# Fitting a nanobody to a bacterial aspartate/glutamate leucyltransferase

A surface that mixes charged and hydrophobic groups poses a chemical problem: a binder must cover the nonpolar side chains without stranding the nearby charges away from water or a partner. This site on a bacterial aspartate/glutamate leucyltransferase combined a glutamate-rich strand, a patch of aromatic residues and methionine, and a helix bearing both kinds of charge.

Target sequence: MHILNRDIEFVEEGRECSYFNEQVSDIRYRYLHSCSTEQYQLMLERGWRRFGKMHFVPECKACTKCISMRIDVANYKFSKSEKRVISKNKDTKLFIRPPSITMEHLNLYDKYHKFMNEKKNWPYSPIEPNEYIKSYVDAKEEYAKEFLYVRDDKLIGVALVDVLPKSISAIYCYYDHDYQDLSIGKFSVLAQIKIAKEMKIPYIYLGYWIKDHYSMGYKESYNPFEVLKNRASLDQDTIWEKYEL

Starting nanobody (VHH): EVQLVESGGGLVQPGGSLRLSCAASGRTSIINNMAWYRQAPGKGRELVAGIVRSGRRAYADSVKGRFTISRDNAKNTLYLQMNSLRPEDTAVYYCAAGSAGEGSPFYVLEDDFDYWGQGTLVTVSS

Structure prediction before any mutation:
Amino acid sequence: MHILNRDIEFVEEGRECSYFNEQVSDIRYRYLHSCSTEQYQLMLERGWRRFGKMHFVPECKACTKCISMRIDVANYKFSKSEKRVISKNKDTKLFIRPPSITMEHLNLYDKYHKFMNEKKNWPYSPIEPNEYIKSYVDAKEEYAKEFLYVRDDKLIGVALVDVLPKSISAIYCYYDHDYQDLSIGKFSVLAQIKIAKEMKIPYIYLGYWIKDHYSMGYKESYNPFEVLKNRASLDQDTIWEKYEL
Amino acid sequence: EVQLVESGGGLVQPGGSLRLSCAASGRTSIINNMAWYRQAPGKGRELVAGIVRSGRRAYADSVKGRFTISRDNAKNTLYLQMNSLRPEDTAVYYCAAGSAGEGSPFYVLEDDFDYWGQGTLVTVSS
């Protein structure tokens, strides 16, 4: 007899904010056994993000500095430097597949996080396969994709990306730092913009932006973009406004 | 190889308080995540609160602000302070323990607990 799995909603409270010392971070989580395209679109518009089946949104009591942002695809024009990144990657192959796990995925993921530990003092531990599955593979909805970047027959980058009729959502990206001259992280966002233009998808959700933050401020370089102005429930209207740089 | 024993349940009036304890014994060094789950008659088991060794903790909406989870790592004991109790809190409360990592909110999910206690009954009634 299959045990009935129920959706779970909870709040992680009182933890130290990952971005600002001395700030208290509260995060609301919803673990959804399934999440339709329609439901997920509403959640994205309201600032929710996900890893696997676990969806989350900041709910900090005092701080509002983590701002949901989305790229305005219809009005996006590639800059000269962005065109150079695209040109450098002309021989980089992109494959789009449902999310999966292989030894190649695990090795690349581990290589990336070791480098980020060394370069940026990110916490590091060896990846467990089950942890990878829960974070990146478990969601089986049609919108869940992985973008595989291959150069010289070698997997050099993976991006976890949701592709919906009205949205692309960039979940996570990891890559081989030995190919850092290709700027795979940047290239992946540019590839998503090109795909969104071709498919007439109006917005790309890049998650949370923190103005003037050394590691969370870079998202403003993808302009024009909009920011979410309100914490709306699923039955309330959202207010998205063009951000003026 | 890990045994969990709950205590502290009982009958209490609405608005009252109880403190549950869960003593872990055996190979307690492998324990990282611990939680309280509850099961009302005729219903499935549901999360109440979870905690990891480092002290990160999470609460179901229905108990947030009324219940406090804590642990004493030296005594290998998990606690649940329950305040402002309501009739809807009536259930068998289960202690759970596992070895899930600290890296994500998944540490509260039922599948991440390998060891379960027998439960302690809490009845909230006038």

All structures and effects on binding were computed, and none was measured. Residues were numbered sequentially along each chain, without an antibody numbering scheme.

At the start, the binder's CDR2 loop lay along the target strand from Phe10 to Glu13, while CDR3 covered the hydrophobic patch around Met54 and reached the helix at Lys134. Each mutation was made in the working design, the best sequence up to that point, and compared with it.

## 1. Position 56

Mutating binder arginine 56 to tyrosine reduced predicted binding. In CDR2, Arg56 had formed a salt bridge with target Glu12, despite lying near the like charge of Arg15. Tyrosine rested against Arg15, but the bridge disappeared, as did the contact between binder Ala58 and Glu12. The ion pair was probably worth more than relief from the repulsion, and Arg56 stayed.

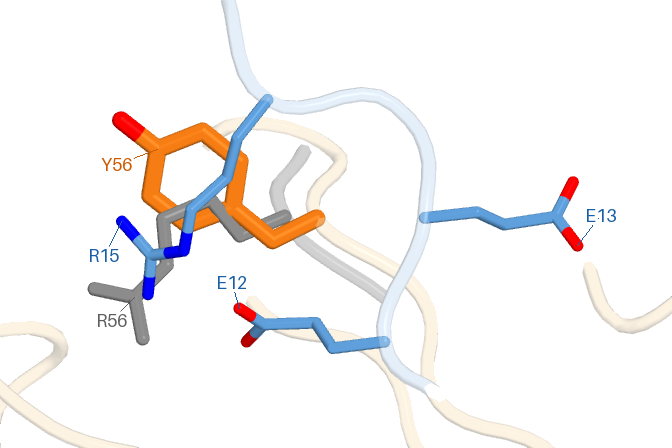
Arginine 56 (gray) to tyrosine (orange), with target Glu12, Glu13 and Arg15 in blue. These views use one predicted model apiece and draw its polar contacts as dashes; the discussion ignores those that don't recur across predictions.

## 2. Position 57

Changing the next CDR2 residue, arginine 57, to tryptophan also reduced predicted binding. Arg57 had shared a backbone hydrogen bond with target Glu13. Tryptophan lost this bond and instead lay against Glu13 and Gly14, which presumably offered little hydrophobic surface to so large a ring. The mutation was dropped.

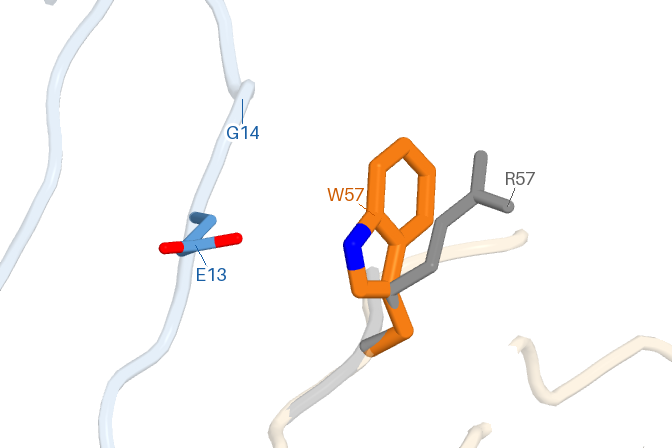
Arginine 57 to tryptophan, beside target Glu13 and Gly14.

## 3. Position 57

With arginine 57 mutated to tyrosine, predicted binding was again reduced. Tyrosine kept the backbone bond to target Glu13 and added packing there, although binder Phe106 lost contact with target Ser135. A broken backbone bond therefore could not explain both aromatic results. Arginine was retained.

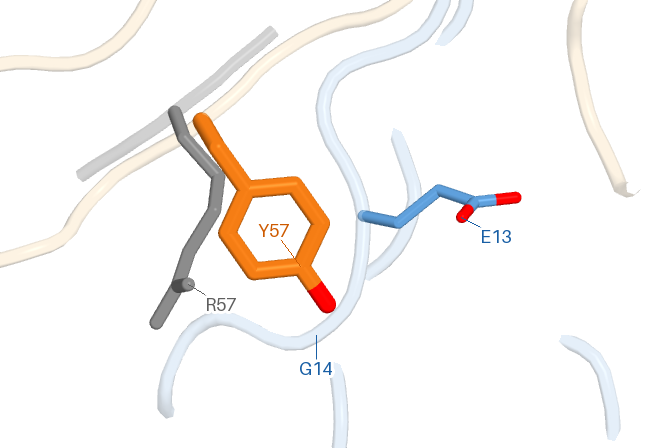
Arginine 57 to tyrosine, with target Glu13 and Gly14.

## 4. Position 57

The mutation of arginine 57 to asparagine reduced predicted binding and was set aside. This short, neutral residue only grazed target Val11, Glu12 and Glu13, and the backbone bond was absent. Polarity alone did not appear to replace arginine.

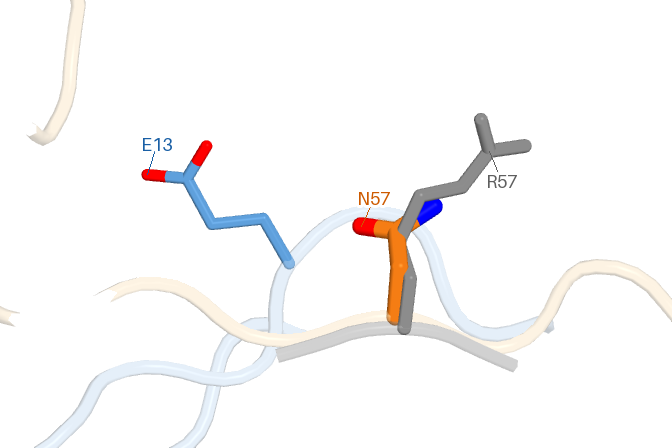
Arginine 57 to asparagine, near target Glu13.

## 5. Position 109

In CDR3, changing leucine 109 to phenylalanine reduced predicted binding. Leucine had touched target Tyr31 and Met54. The ring kept both and also reached Ile3, Leu4, Ile8 and Phe10, while binder Phe106 lost its contact with target Ser135. The extra bulk may have disturbed the seating of the loop, so that wider contact did not mean a better fit. Leu109 remained.

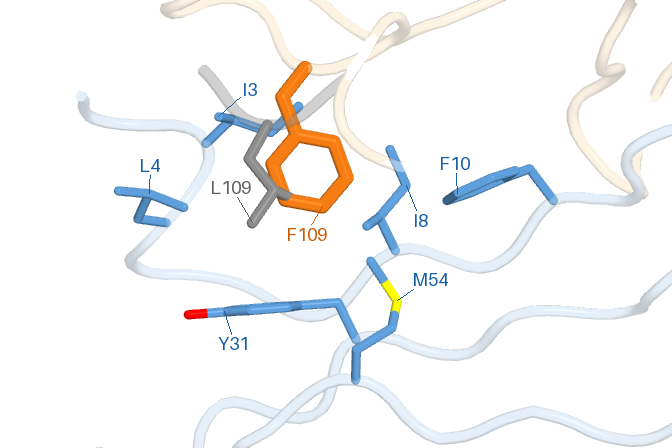
Leucine 109 to phenylalanine, among target Ile3, Leu4, Ile8, Phe10, Tyr31 and Met54.

## 6. Position 57

When arginine 57 was mutated to threonine, predicted binding was reduced, leaving the starting sequence as the working design. The backbone bond to target Glu13 survived, though binder Ala58 no longer met target Glu12. Every replacement at this position had removed a positive charge beside an acidic strand. Arginine may thus have supplied a longer-range attraction, even without a salt bridge.

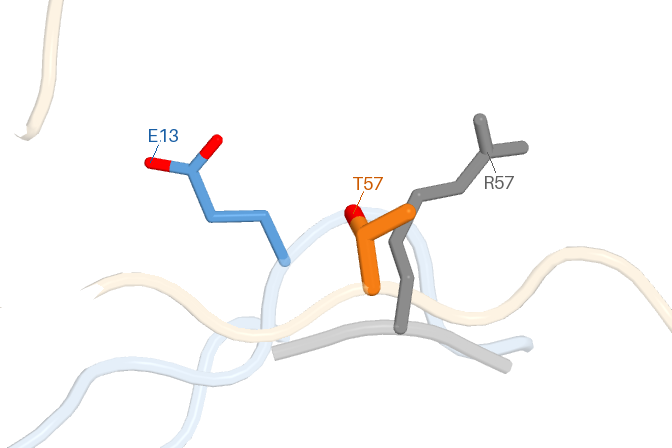
Arginine 57 to threonine, beside target Glu13.

## 7. Position 101

Mutating glycine 101 to proline improved predicted binding. This CDR3 glycine had made no lasting contact, whereas proline rested on Glu131 of the target helix, and binder Ser104 gained a hydrogen bond to the same glutamate. Because proline restricts backbone rotation, it may also have steadied the loop. Pro101 entered the working design.

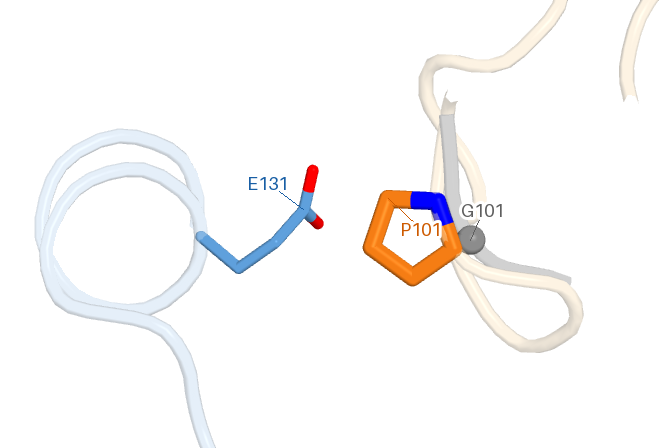
Glycine 101 to proline, with target Glu131.

## 8. Position 104

Changing serine 104 to glycine left predicted binding essentially unchanged. The CDR3 hydrogen bond to target Glu131 vanished, but binder Pro105 settled against target Tyr29 and Met54. The loss and gain may have offset each other, and Ser104 was kept.

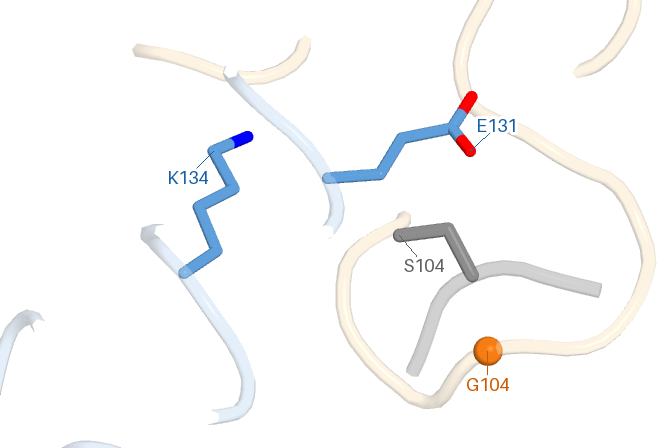
Serine 104 to glycine, near target Glu131 and Lys134.

## 9. Position 106

The mutation of phenylalanine 106 to lysine greatly reduced predicted binding. From CDR3, the aromatic ring had bridged target Met54 and the helix residues Lys134 and Ser135, all of which lysine merely brushed. Binder Pro101 and Ser104 also lost their hold on target Glu131. A flexible cation was probably ill suited to a site bordered by methionine and another lysine. Phe106 stayed.

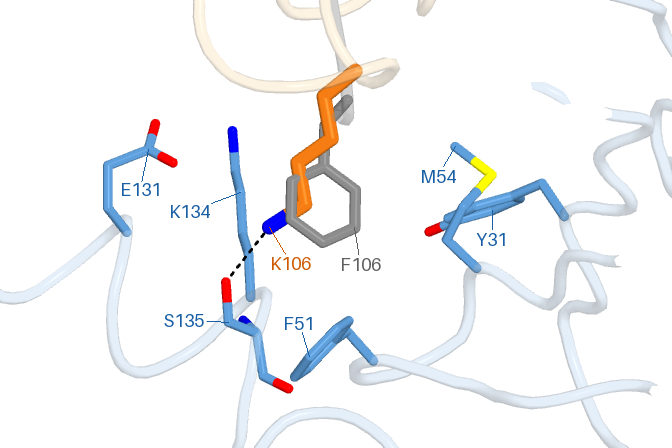
Phenylalanine 106 to lysine, with target Tyr31, Phe51, Met54, Glu131, Lys134 and Ser135.

## 10. Position 105

With proline 105 changed to isoleucine, predicted binding improved. In the working design, this CDR3 proline had only skimmed target Phe10 and Met54. Isoleucine packed against Tyr29, Phe51 and Met54, suggesting that a branched hydrocarbon filled the hydrophobic patch better. Ile105 was carried forward, although binder Asp112 now lay near the like charge of target Glu131.

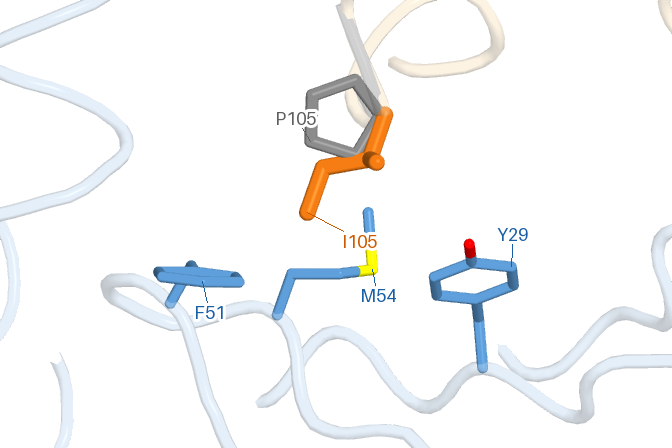
Proline 105 to isoleucine, among target Tyr29, Phe51 and Met54.

## 11. Position 109

Repeated in the new working design, the mutation of leucine 109 to phenylalanine sharply reduced predicted binding. The ring added target Ile8 and Phe10 to leucine's contacts, and binder Phe106 reached target Glu12. However, binder Ile105 lost target Tyr29 and Met54, and Ser104 lost its bond to target Glu131. As before, the larger residue seemed to gain contacts at its neighbours' expense, and it was discarded.

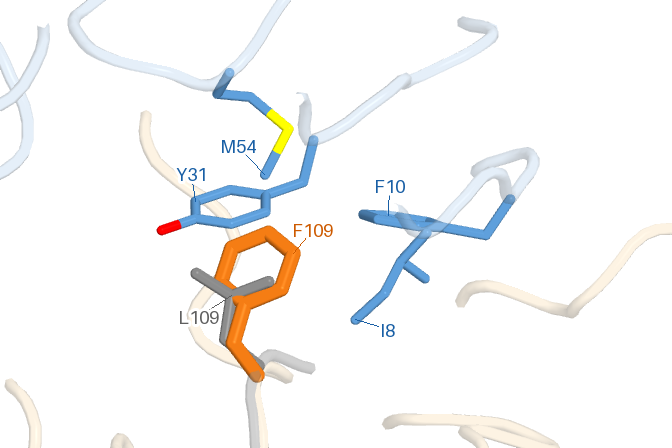
Leucine 109 to phenylalanine, with target Ile8, Phe10, Tyr31 and Met54.

## 12. Position 58

When alanine 58 in CDR2 was mutated to tyrosine, predicted binding was greatly reduced. Both residues touched target Phe10 and Glu12, so the ring found no new partner. Packing was lost between binder Tyr107 and target Glu12, and between binder Leu109 and target Met54, although Asp112 was no longer close to target Glu131. Tyrosine may have crowded CDR3 in a space suited to a methyl group. Ala58 was retained.

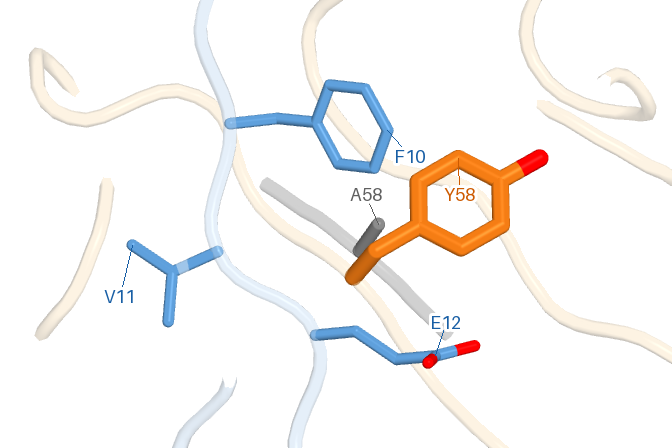
Alanine 58 to tyrosine, beside target Phe10, Val11 and Glu12.

## 13. Position 112

Changing aspartate 112 to serine improved predicted binding. This CDR3 aspartate had formed a salt bridge with target Lys134 while sitting near Glu131. Serine made no persistent contact, but binder Leu109 gained packing with target Asn5 and Ile8, and binder Glu110 gained a backbone hydrogen bond with Asn5. Relief of the repulsion, the new contacts or both apparently outweighed the lost bridge. Ser112 joined the working design.

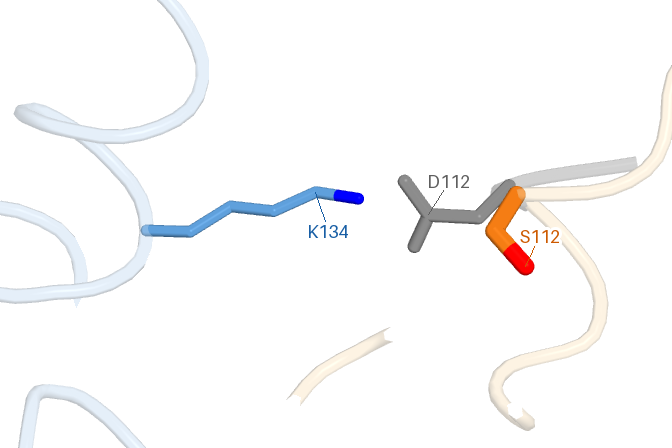
Aspartate 112 to serine, near target Lys134.

## 14. Position 59

After the mutation of tyrosine 59 to isoleucine, predicted binding was about the same. This CDR2 position kept its backbone bond with target Val11 but lost its packing against Glu13. Binder Asp61 gained a backbone bond and packing with target Glu9, while binder Ala58 and Leu109 parted from target Glu12 and Ile8, respectively. These changes seemed to balance, and Tyr59 remained.

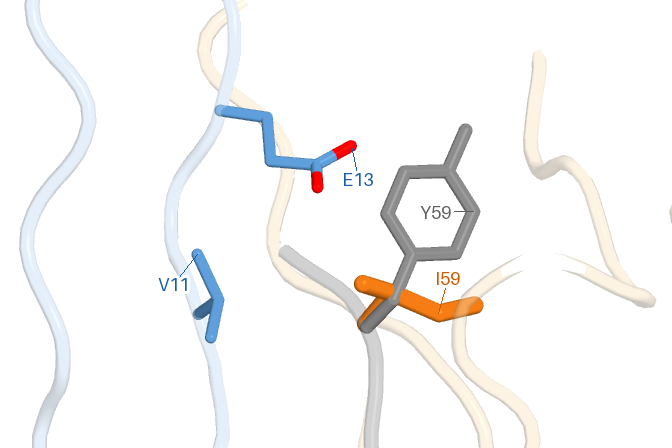
Tyrosine 59 to isoleucine, with target Val11 and Glu13.

## 15. Position 103

Mutating glycine 103 to asparagine made no appreciable difference to predicted binding. This CDR3 glycine had no stable partner, and asparagine scarcely reached target Ser125, consistent with a position at the rim of the interface. Gly103 was kept.

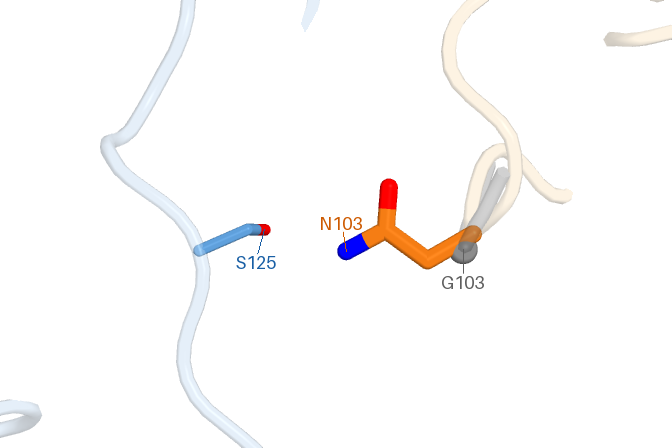
Glycine 103 to asparagine, near target Ser125.

## What the target asked of a binder

The best design was design 13, which combined glycine 101 to proline, proline 105 to isoleucine and aspartate 112 to serine. Its predicted binding was greatly improved over the start, and its interface was modelled with confidence.

Final sequence: EVQLVESGGGLVQPGGSLRLSCAASGRTSIINNMAWYRQAPGKGRELVAGIVRSGRRAYADSVKGRFTISRDNAKNTLYLQMNSLRPEDTAVYYCAAGSAPEGSIFYVLEDSFDYWGQGTLVTVSS

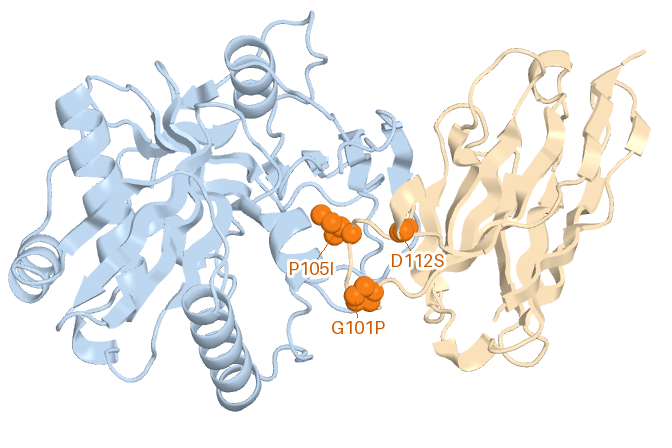
The final complex, with the target pale blue, the binder pale orange and the side chains that differed from the start as orange spheres.

Along the acidic strand, the predictions favored arginine at binder positions 56 and 57, the first paired with target Glu12, and a small residue at 58. Positions 57 and 59 supplied backbone hydrogen bonds, and 59 accepted either tyrosine or isoleucine.

In CDR3, they favored proline at 101 against the helix, a branched hydrophobe at 105, an aromatic ring at 106 and leucine at 109, the last three gathered around target Met54. Neutral serine was preferred to aspartate at 112, while 103 and 104 tolerated the changes tried.

The predictions argued against removing either CDR2 arginine at 56 or 57, placing lysine at 106, or putting aromatic rings at 58 or 109, where added bulk came with lost contacts elsewhere.